# Side-chain swaps in a minibinder against ribosome-binding factor A

The target was ribosome-binding factor A from a Chloroflexota bacterium.

Target sequence: MTRRTDRIAGLLQREIGRLTTGRLKDPRLSRFVTIAHVKVSADLGHATVAVTVAGTQDDAREALAGLRSASGYIKRELHQRLNLKRTPELHFVRDTAIEEGDRVLSLLDDIKEQG

Starting binder: DDDDDEEEAQKIFQKSDSLLYEIIKKVPEITSLKELKKAVKDIKDESEKIEKKAKKALKKRKKKGDKGGKQIDEALRDALLILKQIDKIAKALD

Folding the sequences together gives this model.
């Protein structure tokens, strides 16, 4: 993990968020989505884009399908806006922030029992 | 009108999610419980401002009897669930 991949991940998170908020007109993207985090592979060829979607699991599935359908457009827009030598291939996945928060709570409970 | 409510709900949901995720990211990075308590307390303080906005927005929409924004209400309620999680984490660190 390098500072370069972290910097690129931050740029991708910001720009993909901008695009999903205002530029995509796919009806499947009418849900409220958040780009929770981006991880970029060491060779800079792939980026995993974790997306949080308001609503049900079906709503999340529909929003992810829309993002995947639009990935070519998103990649092209990223290439034009970010002066990158190569724009990573985008892999959209569902983020589970609430479940991860539960894991943090379990960790904190374990620490208190040991203390 | 409805577009303004939608934009507000989106901002509230997005900010709530961002705040919780900042806590999640800090846990493996911080080597001191004191530092974690400080970071989480700062995030909790910000989350209280967002909670007030979310509750006010839901109350305003219920008072108007708005029927065209089920997903707007759903996003605001999901934001409140996220903010409740932040509160639980902050209390666990006390």
């Amino acid at each position: 993990m390098t500072r370069r991949t972290d910097r690129i991940a931050g740029l991708l998170q910001r720009e993909i968020g901008r695009l999903t908020t205002g530029r995509l007109k796919d009806p499947r993207l009418s849900r409220f989505v958040t780009i929770a985090h981006v991880k970029v592979s060491a060779d800079l060829g792939h980026a995993t884009v974790a997306v949080t979607v308001a609503g049900t699991q079906d709503d999340a599935r529909e929003a992810l399908a829309g993002l995947r359908s639009a990935s070519g457009y998103i990649k092209r827009e990223l290439h034009q806006r970010l002066n990158l030598k190569r724009t990573p291939e985008l892999h959209f996945v569902r983020d589970t922030a609430i479940e991860e928060g539960d894991r943090v709570l379990s960790l904190l409970d374990d620490i208190k029992e040991q203390g | 009108d409805d577009d303004d409510d939608e934009e507000e709900a989106q901002k509230i949901f997005q900010k709530s999610d961002s705040l919780l995720y900042e806590i999640i990211k800090k846990v493996p990075e911080i080597t001191s419980l004191k530092e974690l308590k400080k970071a989480v307390k700062d995030i909790k303080d910000e989350s209280e401002k967002i909670e007030k906005k979310a509750k006010k927005a839901l109350k305003k929409r219920k008072k108007k009897g708005d029927k065209g924004g089920k997903q707007i209400d759903e996003a605001l309620r999901d934001a409140l669930l996220i903010l409740k999680q932040i509160d639980k984490i902050a209390k666990a660190l006390d």

All structures and binding outcomes here were predicted by computer, not measured.

## A9F and I72Q

A9F with I72Q was predicted to be tolerated, with little change in binding. The binder's Ala9 and Ile72 had both rested against target Phe32, and neither replacement kept a steady contact. Those two contacts appeared dispensable, although a new hydrogen bond from binder Gln14 to the backbone of target Ile35 may have compensated. The starting design remained the reference.

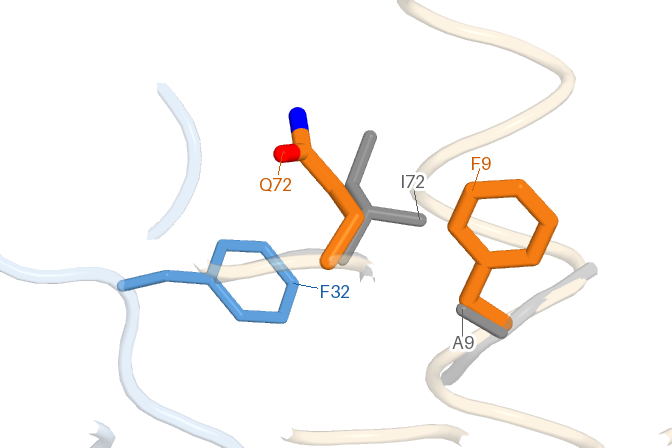
I72Q and A9F near target Phe32, with the old binder overlaid on the new pose (old side chains gray, new ones orange, target residues blue). Only one of the repeated predictions is pictured each time, with dashes for its possible hydrogen bonds; the text counts only contacts that most of the models share.

## A9F, Q10N and Q71Y

Predicted binding was again about level with A9F, Q10N and Q71Y. Binder Asn10 stayed on target Phe32 and added a hydrogen bond to Thr34. In helix 3, Tyr71 reached target Phe32 as well as Arg31, while Phe9 again found no steady partner. The added contacts brought no net benefit, and the reference stood.

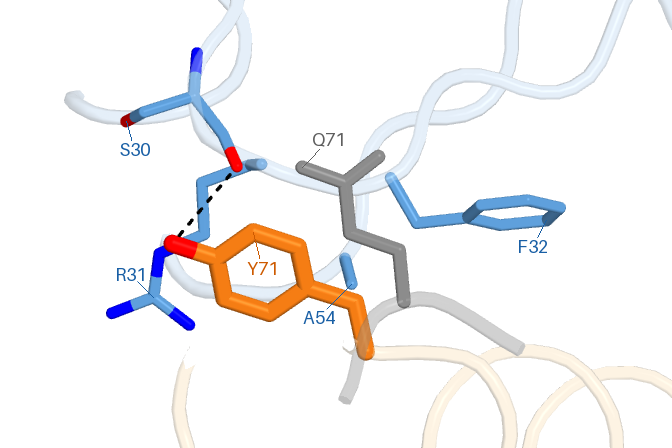
Q71Y near target Arg31 and Phe32, with the old binder overlaid on the new pose.

## Q10D, F13Q and Y21I

Together, Q10D, F13Q and Y21I were predicted to be severely damaging. The variant could not be placed reliably and was dropped. In binder helix 1, Gln10 had touched target Phe32, Phe13 had covered Thr34, Thr52, Val53 and Ala54, and Tyr21 had lain against Ala36 and His37, hydrogen-bonding to the latter. Removing both aromatic rings plausibly left these target strands poorly covered.

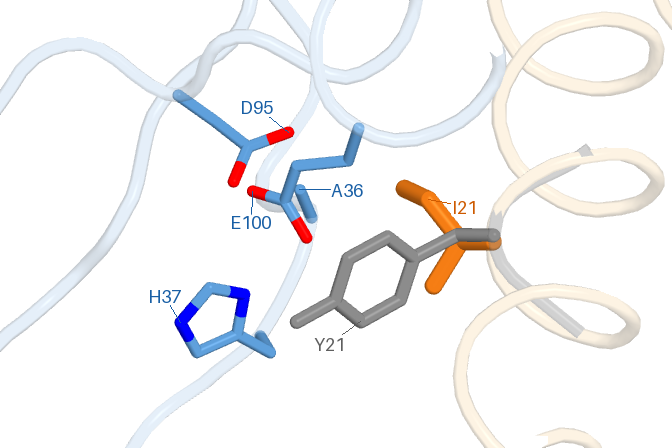
Y21I near target Ala36 and His37, with the variant overlaid on the earlier pose.

## E6Q, I89H and L93Y

A large predicted impairment followed E6Q, I89H and L93Y, leaving no trustworthy complex and the same reference. Binder Glu6 had touched target Phe32, while Ile89 and Leu93 had met Val104, Leu105 and Leu108 on a target helix. That aliphatic surface may suit larger, more polar rings poorly.

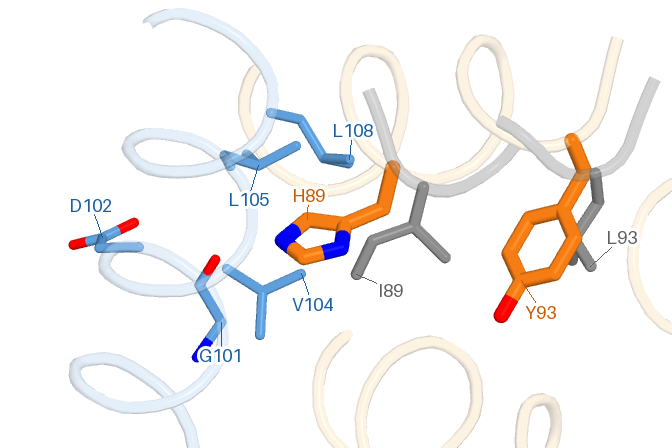
I89H and L93Y near target Val104, Leu105 and Leu108.

## F13E, L81A and K88R

The variant carrying F13E, L81A and K88R was predicted to impair binding greatly and was set aside, its pose unresolved. Binder Leu81 had only grazed target Ile98, and the swap at Lys88, beside target Leu105, preserved charge. The likeliest culprit was therefore F13E, which put a carboxylate in place of a broadly packed ring.

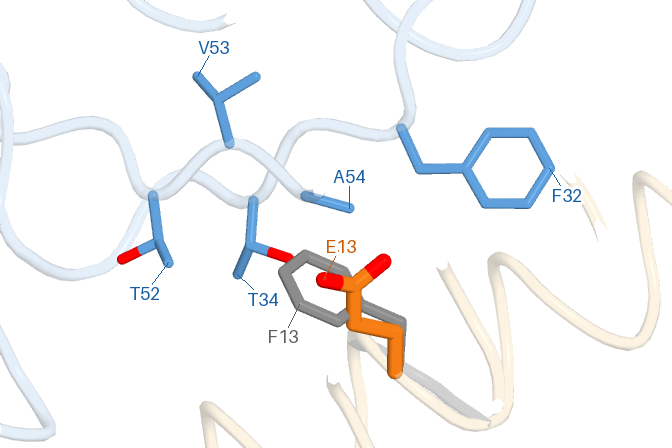
F13E near target Thr34, Thr52, Val53 and Ala54, with the variant overlaid on the earlier pose.

## Q14K, Q71A and Q85F

Q14K, Q71A and Q85F were predicted to be highly damaging and were not kept. No dependable binding geometry emerged. Binder Gln14 and Gln71 had touched target Thr34 and Arg31, respectively. Gln85 had hydrogen-bonded to target Asp102 and the Ile98 backbone, which a phenylalanine side chain cannot do, so this swap may have mattered most.

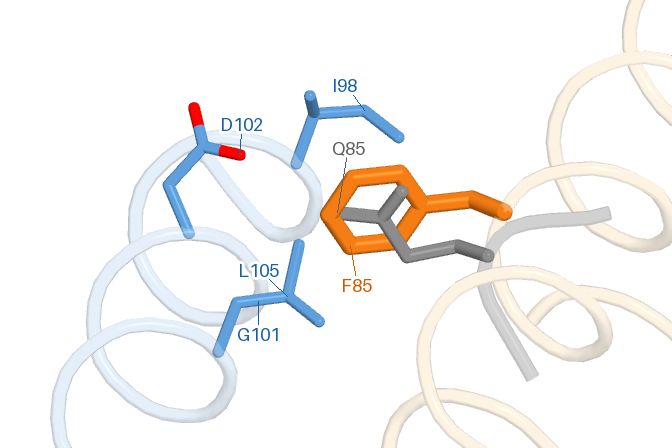
Q85F near target Ile98, Gly101 and Asp102.

## E6R and R77K

The pair E6R and R77K was predicted to improve binding and became the reference. Binder Arg6 lay against target Phe32 as the glutamate had, and position 77 still had no steady partner. Elsewhere, binder Gln71 gained a hydrogen bond to the target's Phe32 backbone, while Phe13 lost some packing. Arginine can pair favorably with an aromatic ring, but the contacts offered no clear explanation.

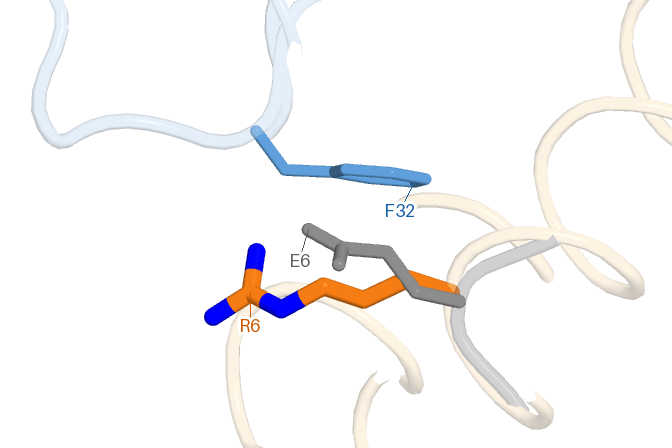
E6R beside target Phe32, with the old binder overlaid on the new pose.

## Q71D and I82H

Combining Q71D with I82H was predicted to impair binding, so the reference was retained. Binder Asp71 touched target Phe32 but gave up the glutamine's backbone hydrogen bond and its contact with Arg31. His82 met target Ile98, as isoleucine had, without gaining a polar partner. Both swaps thus added polarity with no hydrogen bond in return, a possible source of the loss.

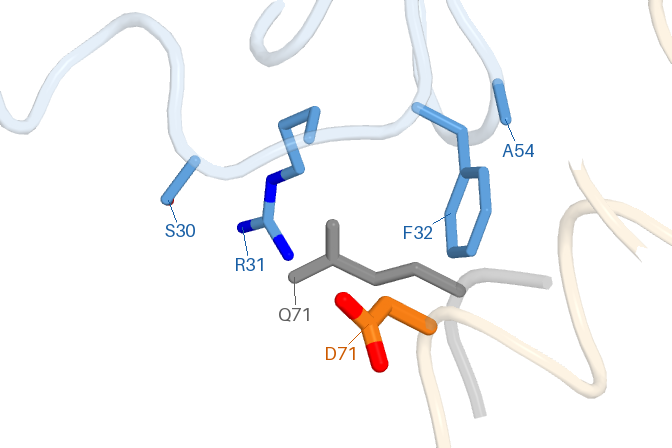
Q71D near target Arg31 and Phe32.

## L20I, V27L and Q71K

Predicted binding fell sharply with L20I, V27L and Q71K, and the variant was discarded. Binder Leu20 had sat against target Ala97, which the β-branched isoleucine only brushed. Leu27 kept the contact with target Val104, and Lys71 traded a hydrogen bond to the target's Phe32 backbone for one to Ser30. A poorer fit along the target helix may have contributed, though these modest changes hardly explained so large a drop.

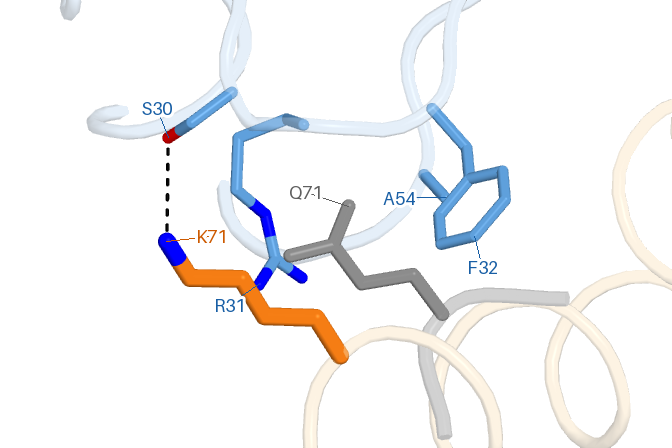
Q71K near target Ser30, Arg31 and Phe32.

## K91I and L93R

K91I plus L93R was predicted to be very damaging, gave no credible pose and went no further. Binder Lys91 had scarcely reached target Lys112, whereas Leu93 had packed against Leu108. A charged group probably suited that hydrophobic partner badly, consistent with the earlier loss in the variant containing L93Y.

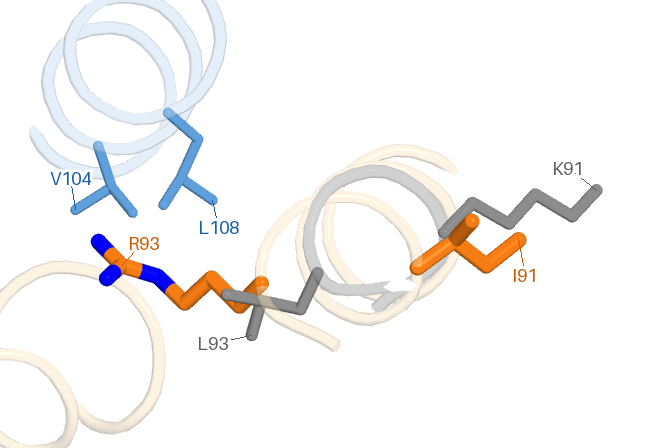
L93R and K91I near target Val104 and Leu108, with the variant overlaid on the earlier pose.

## D17P, P28R and I82H

D17P, P28R and I82H were predicted to be strongly advantageous, and all were carried forward. Binder Asp17 had sat close to the like-charged target Asp95. Proline, though usually awkward in a helix, removed that charge and packed against target Ala36 and Thr52.

Binder Arg28 formed a salt bridge with target Glu100, despite the nearby Arg103, where proline had made no steady contact. His82 kept its contact with target Ile98 and this time hydrogen-bonded to Asp95. Better matching of the target's acidic groups plausibly explained the gain, but no single swap could be credited.

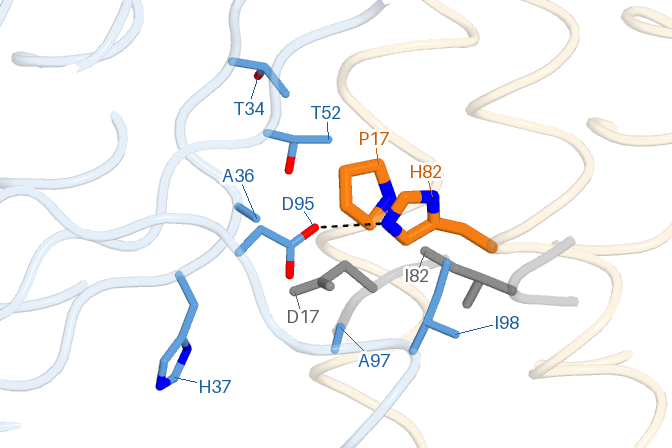
D17P and I82H near target Ala36, Thr52, Asp95 and Ile98.

## K25Y, Q71D and D78T

A further improvement in binding was predicted for K25Y, Q71D and D78T, making this variant the reference. Binder Tyr25 exchanged the lysine's salt bridge with target Asp6 for packing against His37. Asp71 kept target Phe32 but lost Arg31, and position 78 remained marginal, near target Thr52. The new ring contact may have helped. Q71D had now appeared in both a loss and a gain, leaving its own effect unclear.

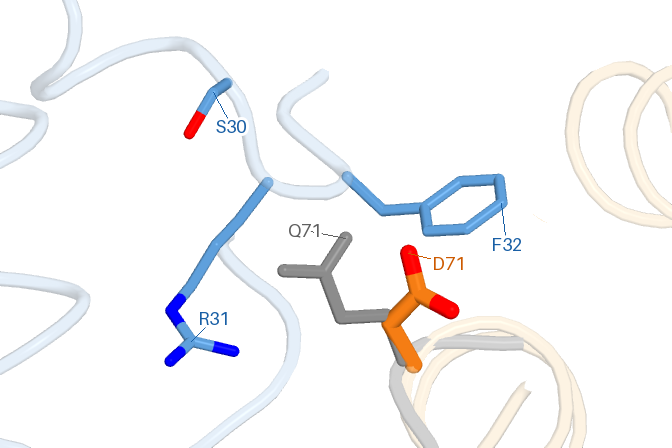
Q71D near target Ser30, Arg31 and Phe32.

## P17Y and I24F

The swaps P17Y and I24F were predicted to impair binding severely and were rejected. Binder Tyr17 left target Thr52 for Ala36, Asp95 and Ala97, hydrogen-bonding to Asp95. Phe24 met the same target residues as isoleucine: Ala97, Glu100, Gly101 and Val104. However, binder Phe13 lost target Val33 and Val53, and Leu20 lost Ile98, suggesting that the added bulk displaced helix 1.

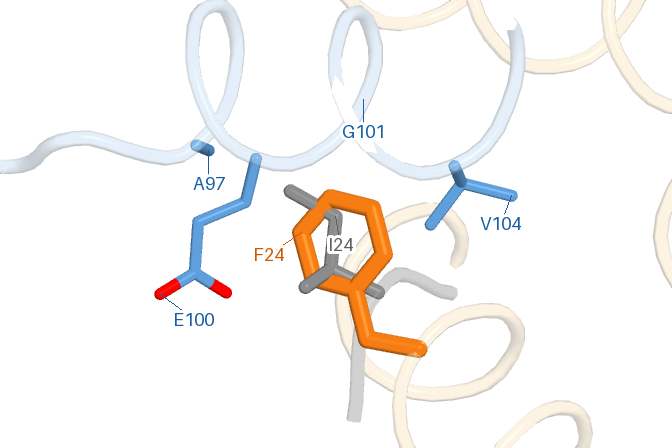
I24F beside target Ala97, Glu100, Gly101 and Val104.

## Q14S, Y21S and Q85H

With Q14S, Y21S and Q85H, the prediction was for impaired binding, and the reference held. Binder Tyr21 had spanned target Ala36, His37, Ala50, Asp95 and Ala97, hydrogen-bonding to Asp95 and the Thr96 backbone. Serine hardly reached this surface, probably the main cost. Binder His85 kept a hydrogen bond to target Asp102 but lost the one to the Ile98 backbone, while position 14 stayed peripheral.

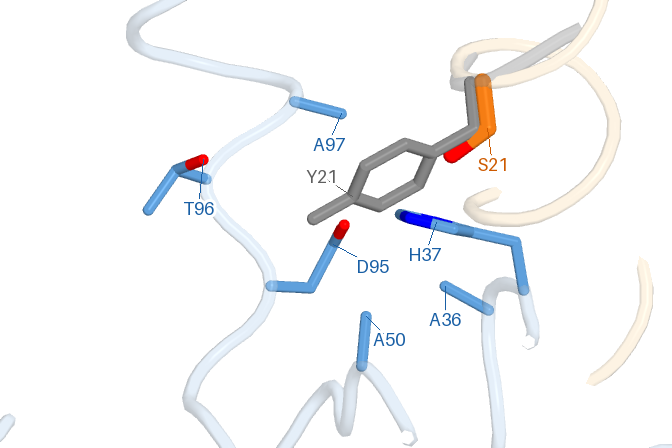
Y21S near target Ala36, His37, Asp95 and Thr96.

## V27L and I89W

V27L with I89W was predicted to be heavily damaging and was not adopted. Binder Leu27 added target Leu105 to its Val104 contact. Trp89 left target Val104, spread toward Ala97, Ile98 and Gly101, and hydrogen-bonded to Asp102. Meanwhile, binder Leu20 lost target Ile98, and Tyr21 lost its bond to the Thr96 backbone. As with the previous enlargements, new contacts seemed to come at the expense of the existing fit.

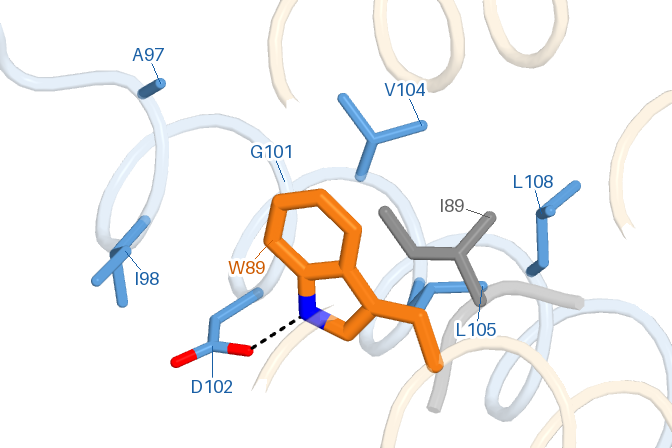
I89W near target Ile98, Gly101, Asp102, Val104 and Leu105.

## F13N and Y25K

Pairing F13N with Y25K was predicted to impair binding, leaving the reference unchanged. Binder Phe13 had covered target Phe32, Val33, Thr34, Thr52, Val53 and Ala54, whereas asparagine only hydrogen-bonded to Thr34. Lys25 regained its salt bridge with target Asp6 but lost His37. The polar contacts apparently could not replace the aromatic packing.

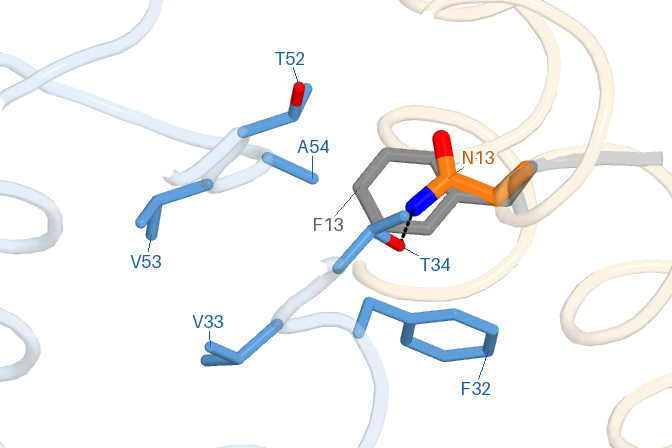
F13N near target Phe32, Val33, Thr34, Thr52, Val53 and Ala54.

## The final design and the target's preferences

The best design carried E6R, D17P, K25Y, P28R, Q71D, R77K, D78T and I82H. It had a confidently modelled interface and was predicted to bind far better than the start.

Final binder: DDDDDREEAQKIFQKSPSLLYEIIYKVREITSLKELKKAVKDIKDESEKIEKKAKKALKKRKKKGDKGGKDIDEALKTALLHLKQIDKIAKALD

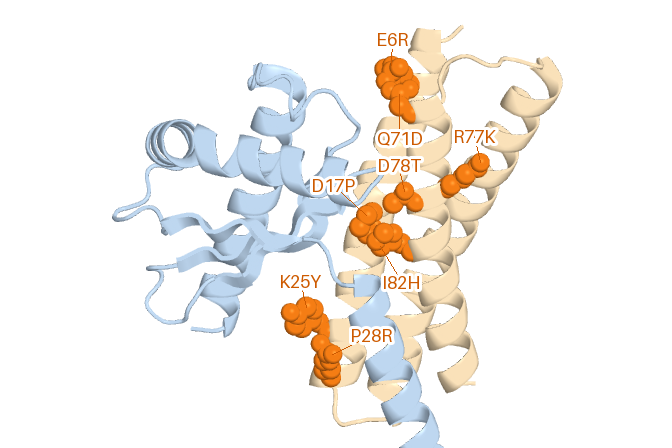
The final complex, with the target pale blue, the binder pale orange and side chains that differ from the start as orange spheres.

Because swaps came in groups, each position's role remained an inference. On the target's strands, the predictions favored aromatic binder residues: Phe13 over Thr34 and Thr52 to Ala54, Tyr21 between His37 and Asp95, and possibly Tyr25 beside His37. Along the target helix, they favored the original aliphatic residues at binder positions 20, 24, 27, 89 and 93.

The target's acidic groups were best served by a compact, uncharged binder residue at 17, hydrogen-bond donors at 82 and 85 for Asp95 and Asp102, and a positive charge at 28 for Glu100. Binder positions 9 and 72, around target Phe32, were more forgiving. The predictions argued against polar replacements for binder Phe13 or Leu93, shrinking Tyr21, and extra bulk at 17, 24, 27 or 89, even when it added contacts.